Target: Fe-S cluster assembly protein HesB from Actinomycetota.

Target sequence: MLTLTDTAADIVKQIADQVPDADASGLRISTTEQGAETGLTLTAAAVPEPGDQVLDEHGARVFLDETAAAILDDKVLDAQVQPDGAVAFDVAQQS

Starting nanobody, numbered sequentially along its chain: QVQLVETGGGLVQPGGSLRLSCTASGFDFDLFYMNWVRQAPGKGLEWLSGIGQFGGTTSYADSVKGRFTISRDNAKNTLYLQMNSLQPDDTAVYFCARNSLGAGYPGLEAIAYWGQGTQVTVSS

Computed backbone of the complex, before any changes:
Amino acid sequence: MLTLTDTAADIVKQIADQVPDADASGLRISTTEQGAETGLTLTAAAVPEPGDQVLDEHGARVFLDETAAAILDDKVLDAQVQPDGAVAFDVAQQS
Amino acid sequence: QVQLVETGGGLVQPGGSLRLSCTASGFDFDLFYMNWVRQAPGKGLEWLSGIGQFGGTTSYADSVKGRFTISRDNAKNTLYLQMNSLQPDDTAVYFCARNSLGAGYPGLEAIAYWGQGTQVTVSS
């Protein structure tokens, strides 16, 4: 099961707060195909999609499509705020 | 922590070839779009090439298309740049660079982490 660092959880909450009129908003991590590649996409979402794995770590909600859930099952989501204020997400192996 | 370490730079004669390597650690390499970027003396950053997480999608700047080939070996956590037909204006520090998670597209805009760079000098 994907886990979040404290910093990632805080940032996920901030992203969710930007979604208007959504009590169950969160960060959705999904797979997309671009050409011959399958990649991960991170978006703010008002609700999970049908079939999403739903994680809630103290109000930090993350929605994972089936493929993303399998890819991230043993990982930690981290995030950091760059000097210019931008957010960069990172993934590491659980210990 | 994210670490990107470039090797394989050096001095080469015009028309020569070099293969650069970038060894990644501290993150799951196969989840990220990767790039090569260079900076010539006294110049800005120039994005050269990018590659999708499984190597199926590649992009090149017009300045290097046909001469440079990006590749990756996810089992070795390594990004490569094969550089052929090198000319003096290819002289630069070459950087390995990783995008933020979820930014699966080429260019400087999505780059979140940088290596220290390796010097390539093409000179008589």

All structures and outcomes here are computed rather than measured, so they may be mistaken.

Problem: What follows from mutating the binder's F to Q at position 32 in CDR1, plus S to W at position 100 and A to H at position 112 in CDR3?

Solution: The trio is predicted to impair binding. In the parent, F32 rests against target D90, S100 touches target A88 and hydrogen-bonds to the target's F89 backbone, and A112's backbone bonds to target Q82. The mutant cannot be placed reliably, and no single mutation can be blamed. The parent stays.

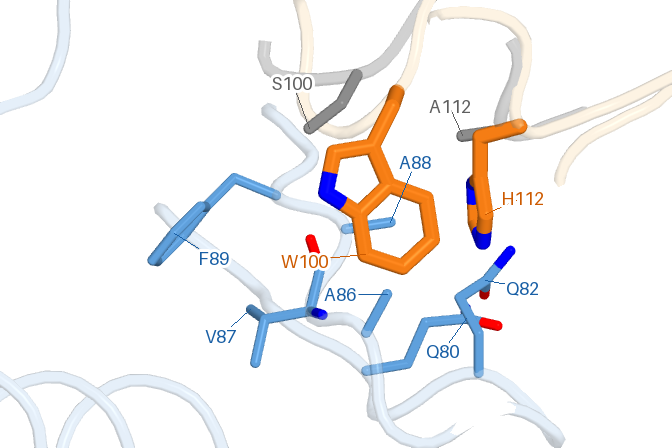
S to W at position 100 and A to H at position 112, overlaid on the parent's pose near target Q82, A88 and F89, with old side chains gray, new ones orange and target residues blue. Only one of the repeated predictions is pictured each time, with dashes for its possible hydrogen bonds; the text counts only contacts that most of the models share.

Problem: How does G to L at position 102 in CDR3 fare?

Solution: The modelled interface deteriorates, so glycine remains. It only grazes target L40, T41 and L42. Leucine may crowd that surface, though its pose is uncertain.

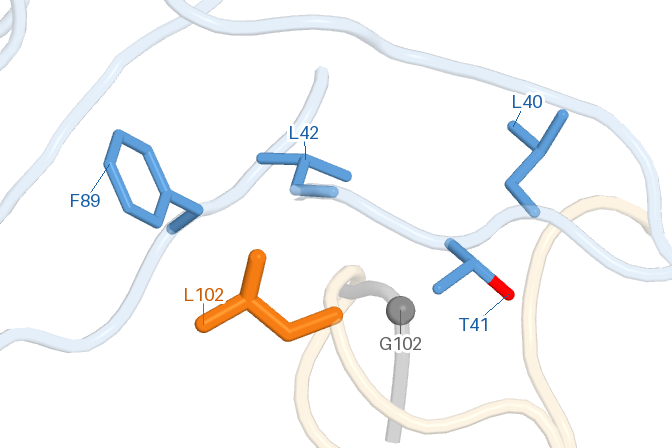
G to L at position 102, near target L40, T41 and L42.

Problem: What does R to F at position 98 in CDR3 do?

Solution: It is expected to reduce affinity, and arginine is retained. No dependable pose emerges, but losing the salt bridge to target D90, which phenylalanine cannot form, is a likely cause.

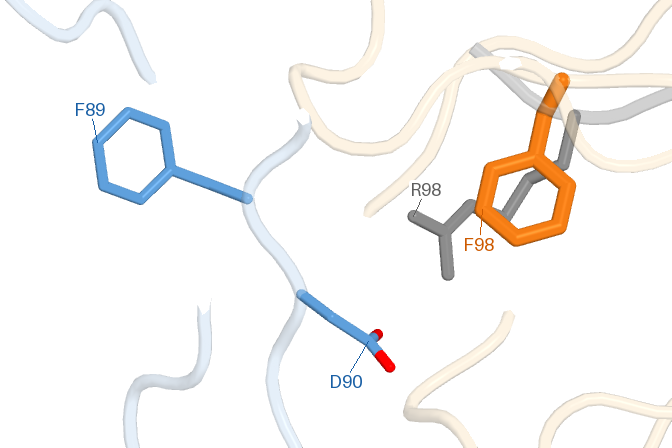
R to F at position 98, overlaid on the parent's pose beside target F89 and D90.

Problem: What about F to N at position 32 in CDR1?

Solution: This mutant is inferior by the score and is dropped. Its placement is unclear, but a small amide probably cannot replace the ring's broad contact with target D90.

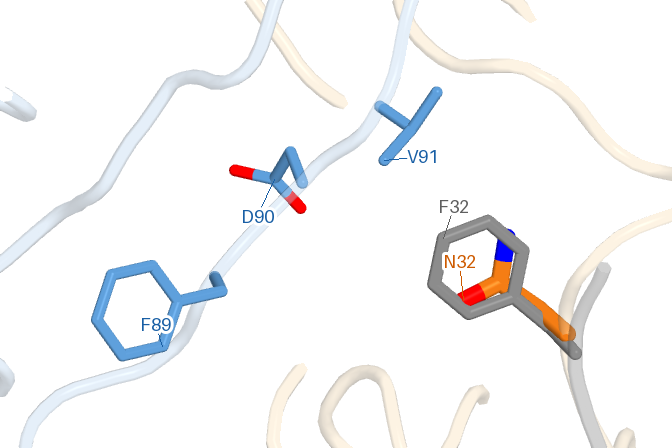
F to N at position 32, near target D90 and V91.

Problem: What is the effect of T to S at position 57 in CDR2?

Solution: Predicted binding is about the same. Threonine hydrogen-bonds to the backbone of target Q34, whereas serine makes no lasting contact, and binder D28 stops packing against target K75. These contacts appear dispensable. The parent stays.

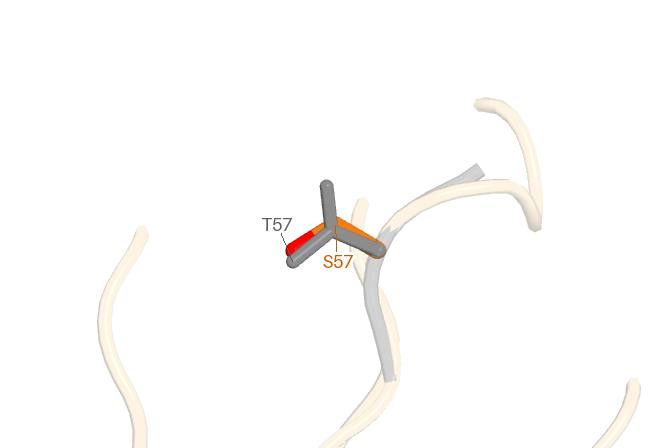
T to S at position 57, with the parent overlaid on the mutant's pose.

Problem: How does P compare, in a mutation of D to P at position 28 in CDR1?

Solution: The two are roughly level by the score, and aspartate stays. Proline gives up the salt bridge to target K75 but still touches it and reaches target V91, while binder S100 loses its bond to target F89. The added nonpolar contact may offset the losses.

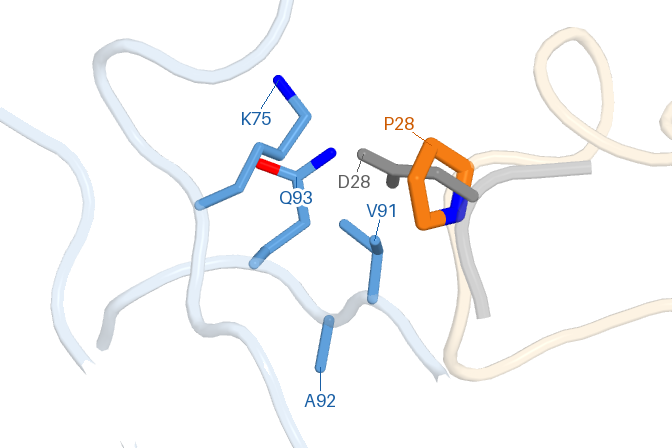
D to P at position 28, near target K75 and V91.

Problem: What happens with G to K at position 56 in CDR2?

Solution: The mutation is predicted to stabilize the complex. Glycine scarcely meets target A36 and E37. Lysine lies against both, and its backbone bonds to E37 as binder Q53's lets go. The extra packing plausibly explains the gain. This mutant becomes the parent.

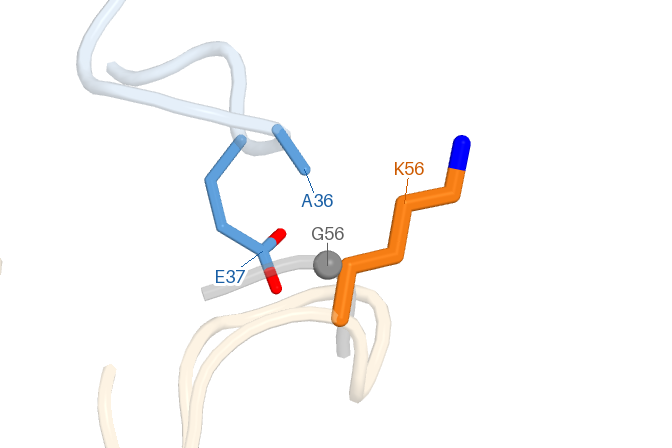
G to K at position 56, near target A36 and E37.

Problem: What does D to E at position 28 in CDR1 do?

Solution: The modelled interface improves, and glutamate is carried forward. Aspartate engages only target K75. Glutamate lacks that salt bridge here but touches target K75, V91, A92 and Q93, pairing backbones with V91 and hydrogen-bonding to Q93. One more methylene seems to let the loop settle along this strand.

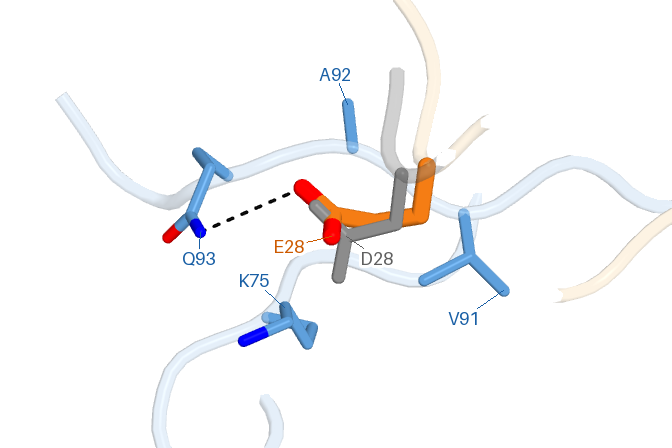
D to E at position 28, near target K75, V91, A92 and Q93.

Problem: How does F to K at position 54 in CDR2 fare?

Solution: It is expected to enhance affinity, and lysine joins the parent. Both residues bond to target E37 through the binder's backbone, so local contacts do not explain the gain. Elsewhere, binder E28 acquires a salt bridge with target K75.

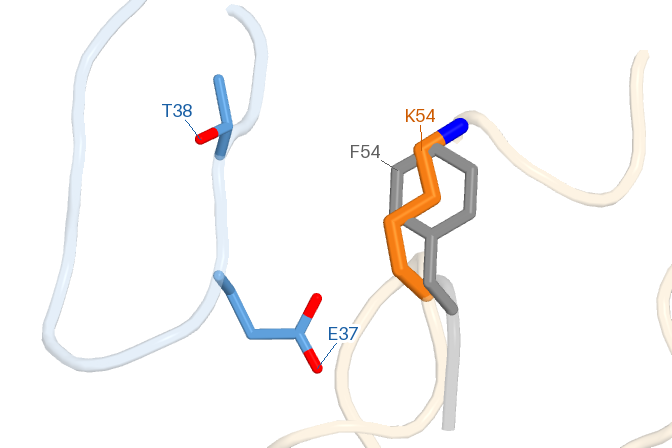
F to K at position 54, near target E37 and T38.

Problem: What follows from E to D at position 28 in this parent?

Solution: The reversal is predicted to destabilize the complex, so glutamate stays. Aspartate keeps the salt bridge to target K75 but loses target V91 and A92, including the backbone pairing. Charge alone appears insufficient.

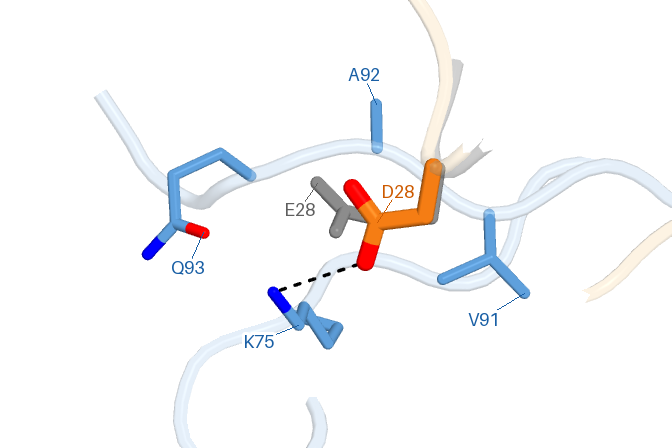
E to D at position 28, near target K75, V91 and A92.

Problem: What about Q to K at position 53 in CDR2?

Solution: The mutant is far inferior by the score and is discarded. Lysine keeps the backbone bond to target E37 and adds a bond to the target's T38 backbone. Packing against E37 shifts from binder T57 to binder K54. These modest changes leave so large a drop unexplained.

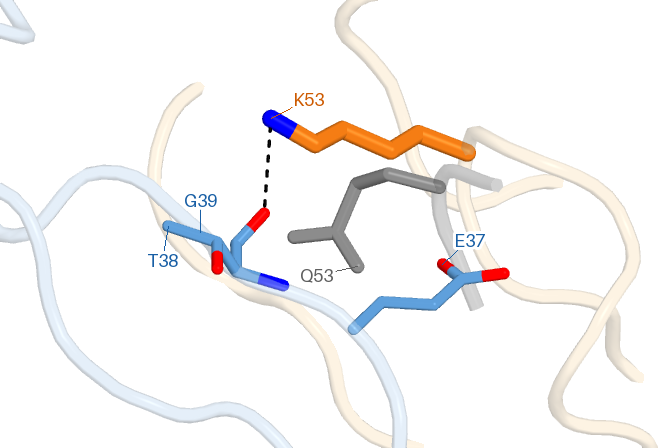
Q to K at position 53, near target E37 and T38.

Problem: How does the binder respond to L to G at position 31, G to R at position 52 and L to I at position 101, one in each CDR?

Solution: Together they are predicted to impair binding severely, and none is kept. The parent's L31 contacts target I71 and V91, its G52 brushes target E37, and its L101 nestles against target L42, F89 and V91. Lost hydrophobic contact, crowding by arginine or altered branching could each contribute, but the mutant has no trustworthy pose.

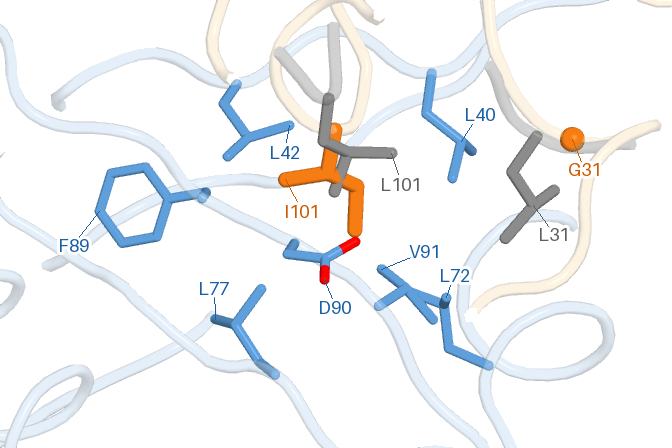
L to I at position 101 and L to G at position 31, near target L42, F89 and V91.

Problem: What comes of T to S at position 57 in CDR2, with S to N at position 100 and L to F at position 101 in CDR3?

Solution: The combination is predicted to improve binding and becomes the parent. Binder F101 loses leucine's backbone pairing with target F89 but extends its packing to target L40, L72 and L77, a hydrophobic patch suited to a large ring. Binder N100 adds a bond to the target's V87 backbone, while binder S57 keeps target E37 and releases A36. Fuller packing may drive the gain, though the individual contributions are unresolved.

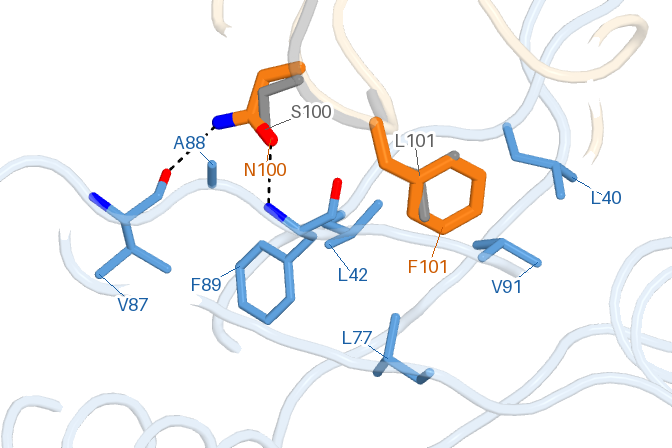
L to F at position 101 and S to N at position 100, near target L40, L77, V87 and F89.

Problem: What comes of K to R at position 56 in CDR2, with N to W at position 100 and F to I at position 101 in CDR3?

Solution: The modelled interface deteriorates sharply, so the parent stays. Arginine retains the backbone bond to target E37. Tryptophan touches target Q80, A88 and D90 but forfeits asparagine's hydrogen bonds. Isoleucine restores backbone pairing with target F89 yet misses target L72 and L77. Binder E28 also loses target V91 and A92. Several losses may share responsibility.

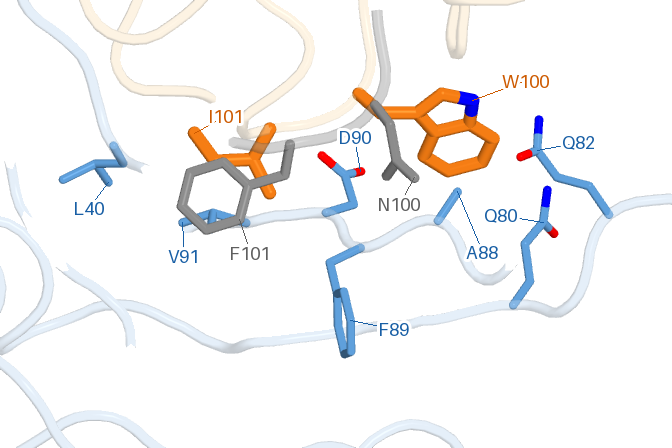
F to I at position 101 and N to W at position 100, near target L40, Q80, F89 and D90.

Problem: What does G to F at position 102 in CDR3 do?

Solution: It is expected to reduce affinity, and glycine remains. Where glycine merely skims the surface, the ring presses against target I29, L40, T41, L42 and F89. Binder F101 regains backbone pairing with target F89 but loses target L42 and L77, and binder L31 loses target V91. Bulk here seems to displace more useful contacts.

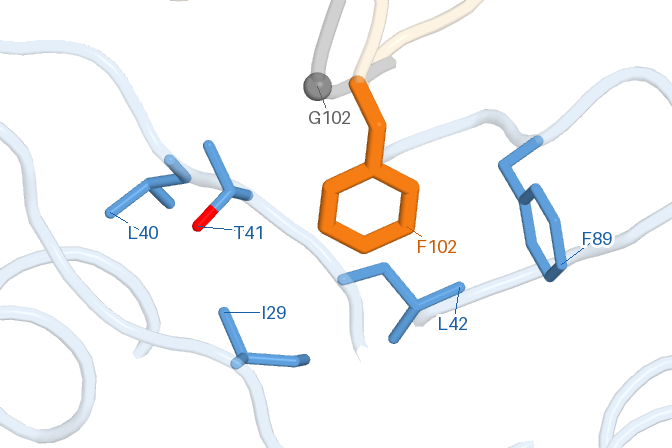
G to F at position 102, near target I29, L40, L42 and F89.

Problem: How does K to E at position 54 in CDR2 fare?

Solution: Predicted affinity is essentially unchanged, and lysine stays. Glutamate preserves the packing and backbone bond with target E37 despite their like charges, and adds a bond to the target's T38 backbone. Positive charge therefore seems unnecessary here.

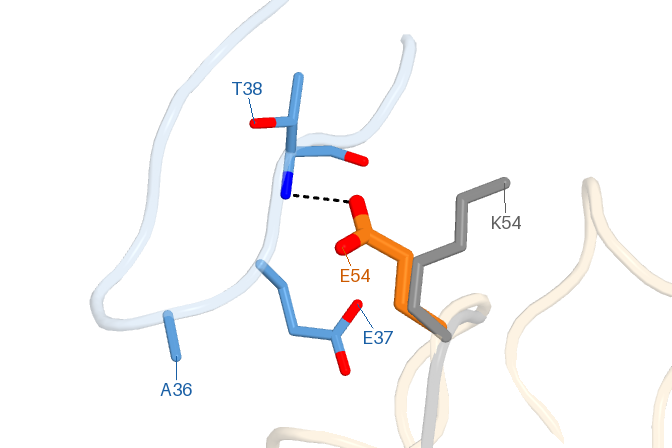
K to E at position 54, near target E37 and T38.

The best design overall is far superior to the start by the score. It carries D to E at position 28, F to K at position 54, G to K at position 56, T to S at position 57, S to N at position 100 and L to F at position 101.

Its sequence: QVQLVETGGGLVQPGGSLRLSCTASGFEFDLFYMNWVRQAPGKGLEWLSGIGQKGKSTSYADSVKGRFTISRDNAKNTLYLQMNSLQPDDTAVYFCARNNFGAGYPGLEAIAYWGQGTQVTVSS

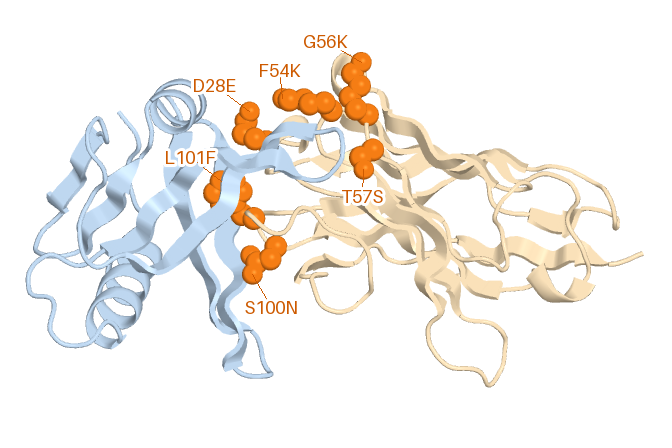
The final complex, with the target pale blue, the binder pale orange and side chains that differ from the start as orange spheres.

The predictions favor a binder that covers the target's hydrophobic patch around L40, L42, L72, L77, F89 and V91 while hydrogen-bonding to nearby strands. In CDR3, that means aromatic F101 together with compact, polar N100, plus R98 to pair with target D90. In CDR1, they favor glutamate at position 28, spanning target K75 and V91 to Q93, with hydrophobic L31 and F32 retained. CDR2 holds target E37 mainly through backbone bonds, with lysine preferred to glycine at position 56, a long polar side chain of either charge at 54, and serine or threonine at 57.

The predictions argue against bulk at binder position 102, lysine at 53, aspartate in place of glutamate at 28, a small amide at 32 and phenylalanine at 98. Tryptophan at 100 and isoleucine at 101 are also suspect, though both appear only alongside other mutations.